Scientist: The target is tellurite resistance protein TehB from Bacillota: MRLYVFSEKYDLIIAHGILQFIKKNDRDKFIKYMKANTKHSGYNVIAVFTDTIELPKDLEKHLIGIFKEEEIKSYYDDWEIEMFESYIFEDEHENGLRHSHAINKIVARKI

The starting design is an 80-residue minibinder: NKNKRLKIKMVLSDEELEELAKEIGAEELPDKGRVFDLDEKSARKFIKILKKKLKKGSKGSFFAFEIRVIIKFLEDFLNQ

In silico complex, binder last:
Amino acid sequence: MRLYVFSEKYDLIIAHGILQFIKKNDRDKFIKYMKANTKHSGYNVIAVFTDTIELPKDLEKHLIGIFKEEEIKSYYDDWEIEMFESYIFEDEHENGLRHSHAINKIVARKI
Amino acid sequence: NKNKRLKIKMVLSDEELEELAKEIGAEELPDKGRVFDLDEKSARKFIKILKKKLKKGSKGSFFAFEIRVIIKFLEDFLNQ
């Protein structure tokens, strides 16, 4: 399993916009290994898409590990959560198409 | 203080999200992360690069958010 390729502990691990594209069992294992390989008083910083709003049709088949609202917080019950944000982000592509994304962001400190 | 180091693991690819999702859709998570092992000199250099990217970059909010978080952690590291 590639999760154990964390050969040393880190002060900061960032997972940005990636975990929702990984099937649930594998993303859950990856979060567990992120937590195990973070130094005491170190941080995990995660940003994920949630299913709070309808998923964009062109992304739906790739979002095989989409998160529920606040689900990411449940992985960090044993850490100090320093920031949690939940919001809807709208962007506009160059062709004028608008996409909305439901986002959860968390900053957690290992105690 | 001259021997302090900061180790950061970043697991992201904003330009390759769709390719990465397809690649990761296998049975195990690949390590696509990038490791930064920084002293004070390299941290100052990294801050300059990240700040320049914020000024030029209008990439999605995810990327801008991560850049700002990293800059804060680097600045806190330098002020210890």

Where do they meet?

Colleague: The binder's first strand pairs with the target strand running from L12 to H16, while its third helix lies across target I14, Y43, V45, M83 and K105. All structures and binding effects here are predictions, and experiments might show otherwise.

Scientist: Binder swaps V11I, P30D and F62L would impair recognition. True? V11 pairs with target I14 and H16, P30 has no stable partner, and F62 leans on target H16.

Colleague: Not true; predicted recognition stays about steady, so the start remains the incumbent, our best design so far. I11 keeps valine's contacts. The binder shifts, L62 meets target F89, and binder E66 forms a salt bridge with target K105, without net benefit.

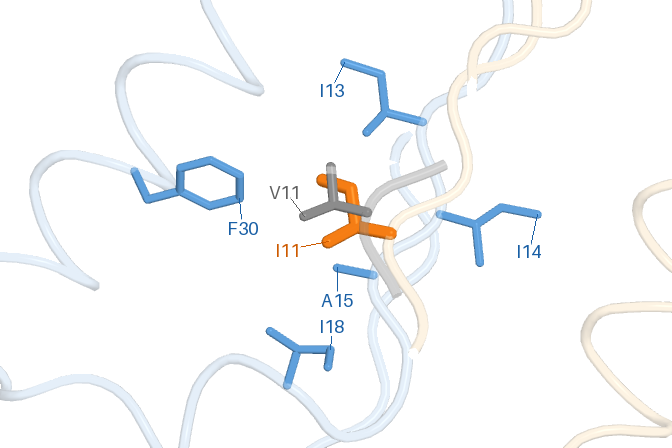
V11I beside target I14, A15 and F30, with the old side chain gray, the new one orange and target residues blue. The close-ups each come from a single predicted structure, whose polar contacts are dashed; a bond that most other predictions lack is treated as absent in the text.

Scientist: Is binding lost with K9E, A21G and E66R? K9 lies against target F6, Y10 and I13, A21 is outside the interface, and E66 hydrogen-bonds to target H16.

Colleague: Yes, predicted binding declines sharply, and the mutant has no reliable placement. Reversing interface charges may be responsible, though glycine could also loosen the first helix.

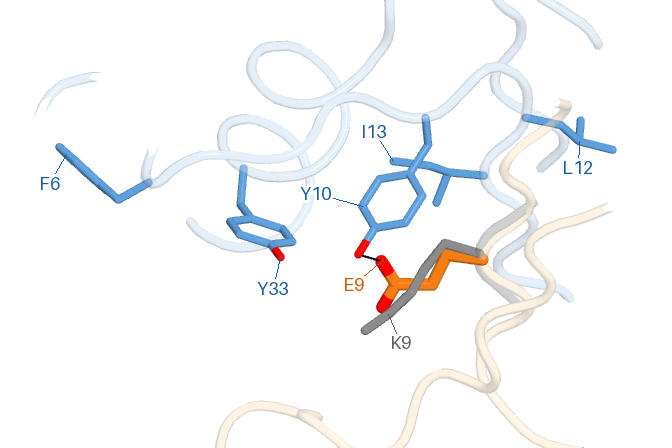
K9E beside target F6, Y10 and I13.

Scientist: Do V11P, L12W and D31S sacrifice binding strength? V11 pairs with the target strand, binder L12 touches target H16, and D31 lacks a steady contact.

Colleague: Yes, modelled strength is sacrificed. P11 loses the backbone hydrogen bonds to target I14 and H16, and W12 only grazes target I18. Proline has no amide hydrogen to donate, which probably interrupts the pairing here.

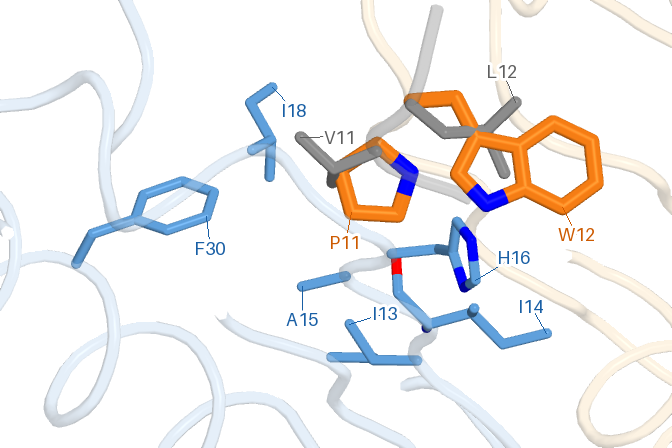
V11P and L12W beside target I14, H16 and I18.

Scientist: E27S and F73I would impair recognition. True? E27 is in a loop off the interface; F73, in the third helix, rests on target L12 and Y43.

Colleague: Not true; predicted recognition improves, and this mutant becomes the incumbent. I73 keeps those partners and S27 has none. Binder F65 moves from target V45 to E85 and V107, and binder E66 gains the salt bridge to target K105. The smaller isoleucine may let the helix settle better.

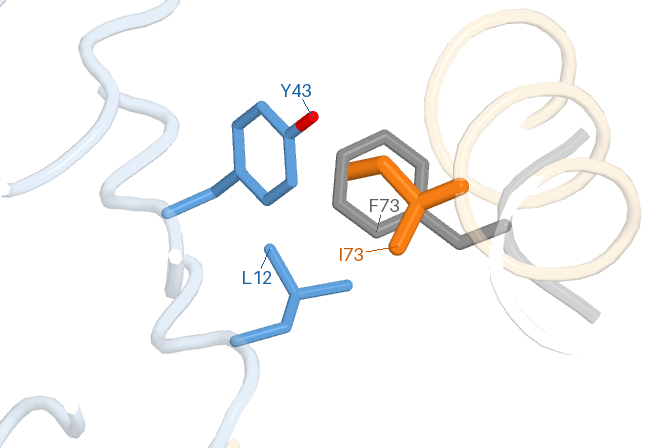
F73I beside target L12 and Y43.

Scientist: Is binding lost with L6I, V11Y and F63L? L6 touches target D11, V11 touches target A15 and F30, and loop residue F63 meets target H16.

Colleague: No, the prediction is a gain, and all three swaps carry forward. I6 and L63 keep their partners as the binder shifts. Y11 spans target I13, I18 and F30 and restores backbone pairing with target H16, while binder K9 hydrogen-bonds to target Y33. The ring plausibly covers this hydrophobic patch better than valine.

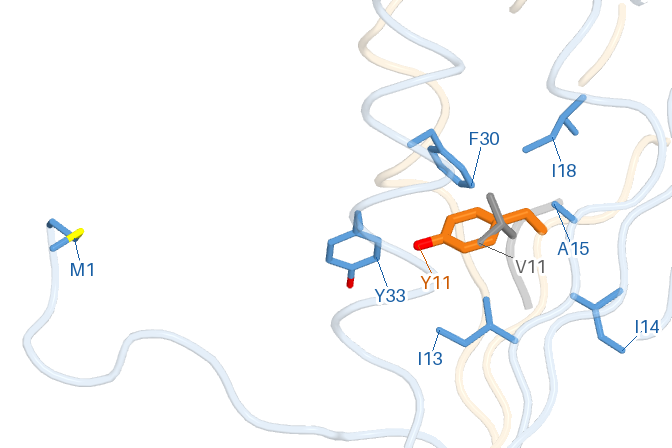
V11Y beside target I13, I18 and F30.

Scientist: Do F62L, F65W and E66H sacrifice strength? F62 touches target H16, F89 and I103; F65 touches target M83, E85, K105 and V107; E66 bonds to target H16 and K105.

Colleague: Yes, a great deal of predicted strength. L62 leaves target F89, and W65 and H66 both reach target V45 and I46. H66 still bonds to target H16 but loses the salt bridge, which the new packing apparently cannot replace.

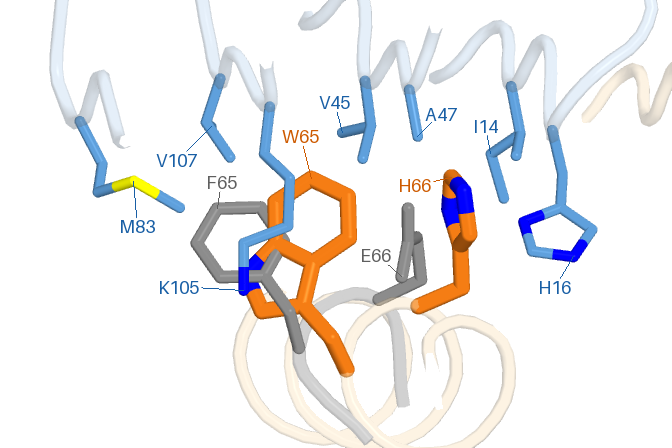
F65W and E66H beside target H16, V45 and K105.

Scientist: K7Y, L12F and I73M would impair recognition. True? K7 pairs with the backbone of target D11 and L12, binder L12 touches target H16, and I73 rests on target L12 and Y43.

Colleague: True, modelled recognition is severely impaired. The binder docks differently: Y7 pairs with target L12 and I14, F12 loses steady contact, and M73 moves to target V45. The strand seems to slip out of register.

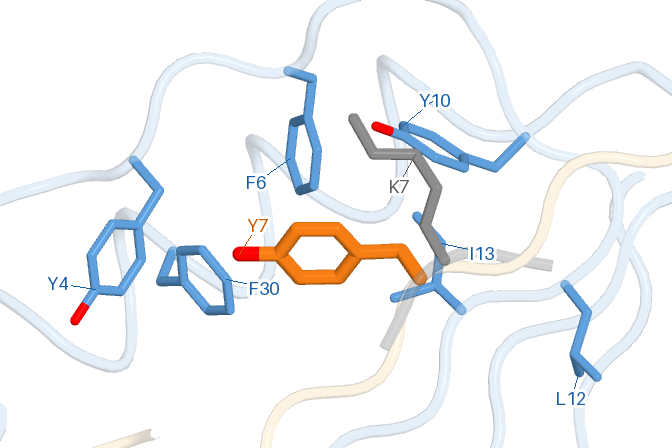
K7Y beside target F6, Y10 and I13, with the old binder laid onto the new placement.

Scientist: Is binding lost with just F65W and E66H? Again, F65 lies by target M83 and V107, and E66 bonds to target H16 and K105.

Colleague: Yes, computed binding falls steeply, so the damage does not require F62L. Both new rings reach target V45, I46 and A47. The salt bridge disappears, as does binder F62's backbone bond to target K105, suggesting that this lysine is an important anchor.

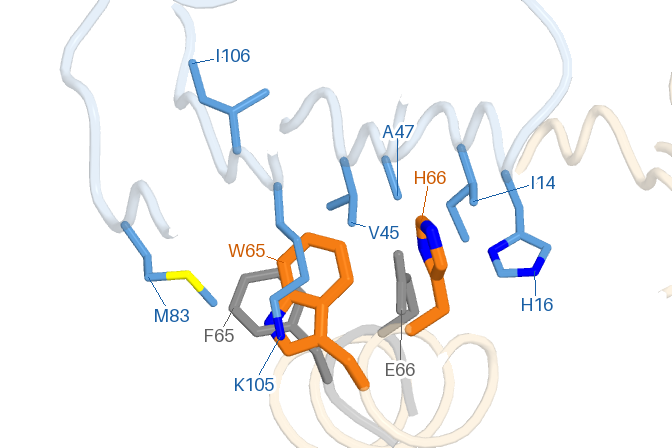
F65W and E66H beside target V45, A47 and K105.

Scientist: Do L12I and E66H sacrifice strength? Both old residues touch target H16, and E66 also pairs with target K105.

Colleague: Yes, expected strength drops, though less severely. I12 adds target I14, and H66 again keeps the hydrogen bond but loses the salt bridge. Mostly neutral histidine is probably a poor substitute for a carboxylate beside lysine.

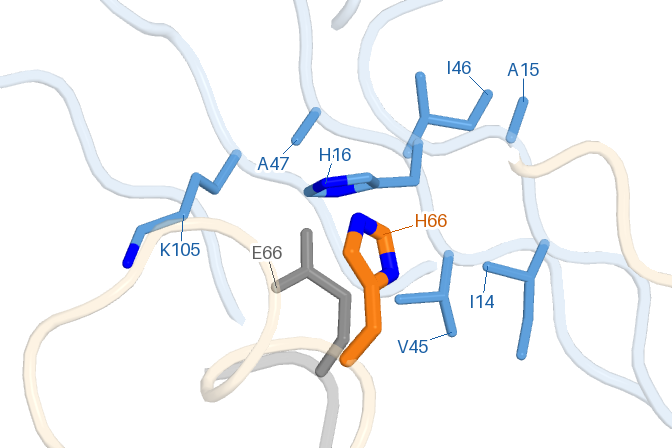
E66H beside target H16, V45 and K105.

Scientist: S27E, V35T and F65W would impair recognition. True? S27 grazes target I22, second-strand V35 touches target Y10, and F65 lies on target M83, E85, K105 and V107.

Colleague: True, predicted recognition suffers. W65 keeps those partners and even hydrogen-bonds to target E85, but T35 only skims target Y10 and E27 has no stable contact. Polarity at 35 or bulk at 65 could be the cost.

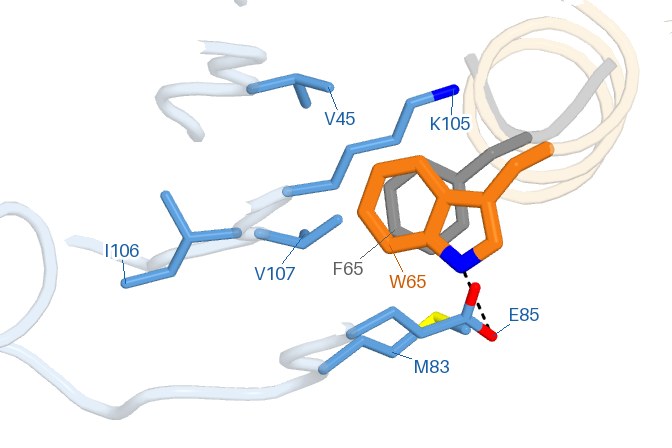
F65W beside target M83, E85, K105 and V107.

Scientist: Is binding lost with A26I, E66Y and V69E? A26 is off the interface, E66 bonds to target H16 and K105, and V69, a helical turn along, touches target V107.

Colleague: Yes, modelled binding declines greatly. Y66 touches target H16 but makes neither polar bond, E69 lies against target V45 and V107, and I26 stays clear. Removing a paired charge while placing another among valines is probably doubly costly.

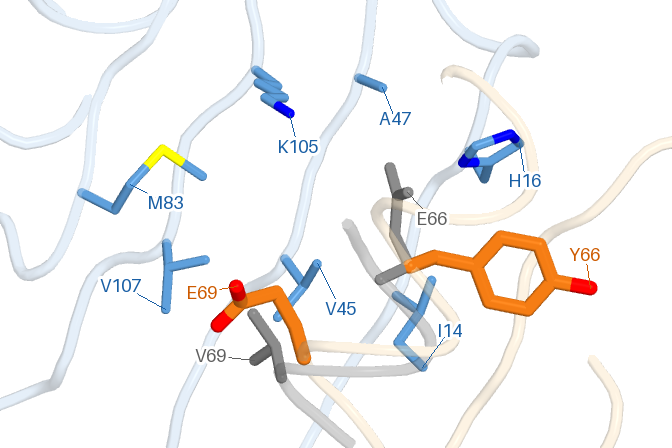
E66Y and V69E beside target H16, V45, K105 and V107.

Scientist: Do E18Q, S61P and F65V sacrifice strength? E18 and S61 brush target H93 and F89, respectively, while F65 covers the patch around target M83 and V107.

Colleague: Yes, computed strength drops. Q18 and P61 have no steady partners, V65 scarcely reaches the patch, and binder E66 loses its hydrogen bond to target H16. Valine looks too short, though proline may also distort the preceding loop.

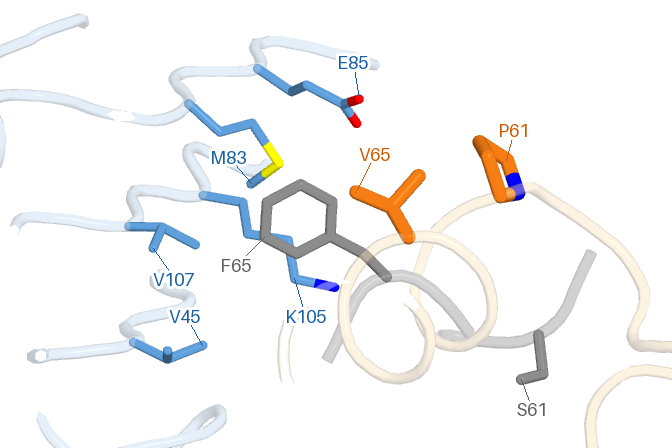
F65V and S61P with target M83, E85 and K105.

Scientist: E18W, K22V and F62R would impair recognition. True? In the first helix, E18 grazes target H93 and K22 has no partner; loop residue F62 touches target H16, F89 and I103.

Colleague: True, recognition is predicted to weaken. W18 and V22 make no lasting contact, and R62 keeps target F89 but loses target H16 and I103. A charged side chain may suit this largely nonpolar spot poorly.

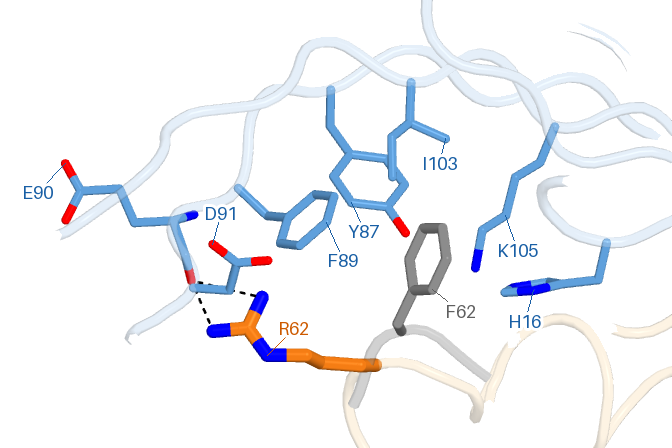
F62R beside target H16, F89 and I103.

Scientist: Is binding lost with R5E, E15Q and E66V? R5 brushes target D11, E15 sits near the like charge of target E94, and E66 bonds to target H16 and K105.

Colleague: Yes, the predicted loss is large. E5 still brushes target D11 and Q15 removes the like-charge pairing, but V66 merely rests on target I14 and H16. Losing glutamate's polar bonds probably outweighs any relief from repulsion.

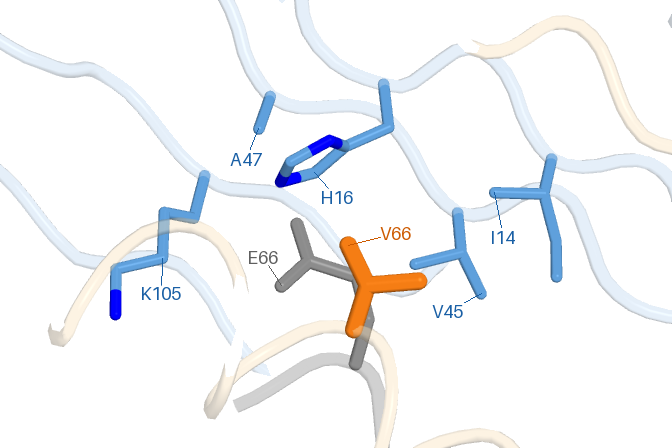
E66V beside target I14, H16 and K105.

Scientist: Do E18Y, L63W and E66Q sacrifice strength? E18 skims target H93, L63 touches target H16, and E66 links target H16 and K105.

Colleague: Yes, modelled strength falls sharply. Y18 has no steady partner and W63 stays on target H16. Q66 keeps the hydrogen bond but not the salt bridge. Since glutamine is nearly glutamate's shape, that points to charge, although the bulky W63 may contribute.

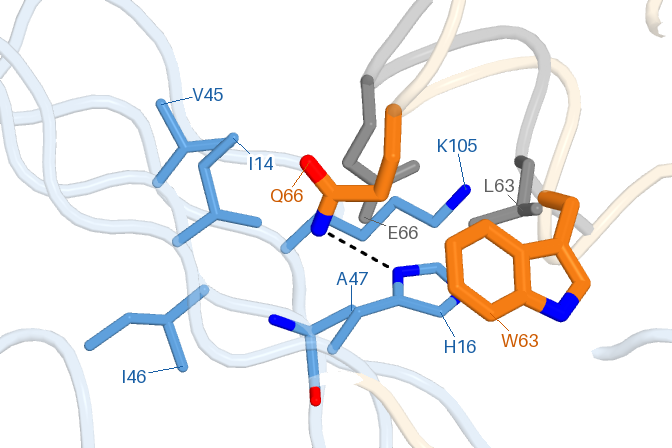
E66Q and L63W beside target H16 and K105.

Scientist: K7E, K9R and F62V would impair recognition. True? Both lysines pair with the target backbone and touch target Y10, K9 also meets target I13, and F62 touches target H16, F89 and I103.

Colleague: True, computed recognition is impaired. Strand pairing survives, but R9 loses target I13 and V62 loses target H16 and I103. Reduced packing is a plausible cause.

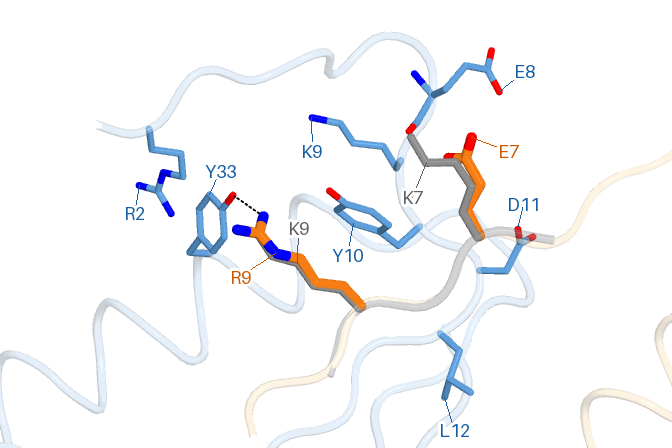
K9R and K7E beside target Y10, D11, L12 and Y33.

Scientist: Is binding lost with S13G, A21L and K22Y? S13, just past the first strand, makes a backbone bond with target H16; the other two have no stable contacts.

Colleague: Yes, expected binding declines. G13 keeps that bond, L21 and Y22 stay clear, and binder L12 leaves target H16. The contacts explain little; glycine may make the loop too flexible.

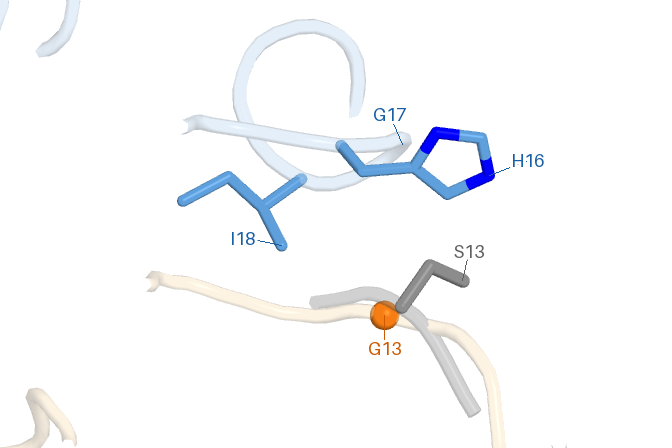
S13G beside target H16, G17 and I18.

Scientist: Do K9P, A26K and V35I sacrifice strength? K9 pairs with target L12 and I14 and hydrogen-bonds to target Y33, A26 is off the interface, and V35 touches target Y10.

Colleague: No, predicted strength improves, making this mutant the incumbent. P9 nestles against target F6, Y10 and I13, retaining only the bond to target I14. I35 meets target Y4, and K26 stays clear. The binder shifts: its I6 and K7 release target D11, while its Y11, E16 and S61 gain target F6, H16 and K105, respectively. Proline can still accept a backbone hydrogen bond, and the new contacts may repay the lost pairing.

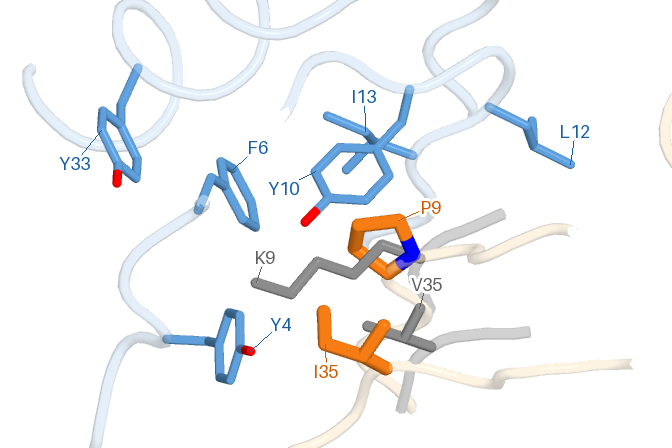
K9P and V35I beside target Y4, F6, Y10 and I13.

Scientist: Which design is best overall?

Colleague: That last mutant, predicted to bind far better than the start, with a confidently modelled interface. It carries L6I, K9P, V11Y, A26K, E27S, V35I, F63L and F73I: NKNKRIKIPMYLSDEELEELAKEIGKSELPDKGRIFDLDEKSARKFIKILKKKLKKGSKGSFLAFEIRVIIKILEDFLNQ

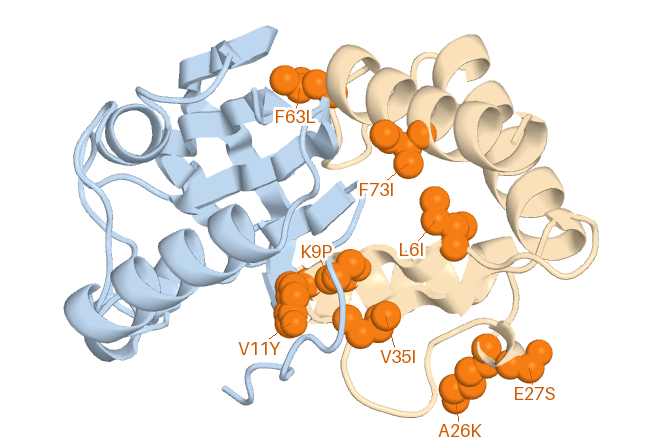
The final complex, with the target pale blue, the binder pale orange and side chains that differ from the start as orange spheres.

Scientist: So what does this target want from a binder?

Colleague: The swaps come in groups, so individual preferences are inferences. The predictions favor backbone pairing from binder positions 9, 11 and 13 to target I14 and H16, with nonpolar packing alongside. Proline fits at 9, tyrosine at 11 covers target Y4, F6, I18 and F30, and isoleucine suits 35.

On the binder's third helix, they most consistently favor glutamate at 66, linking target H16 and K105; every mutant replacing it fares worse. Around it they favor hydrophobic side chains: phenylalanine at 62, where leucine is tolerated in one mutant, leucine at 63, phenylalanine at 65, valine at 69 and isoleucine at 73.

They disfavor mutants with proline at 11, glycine at 13, arginine or valine at 62, tryptophan or valine at 65, or glutamate at 69, and changes that pull the strand out of register.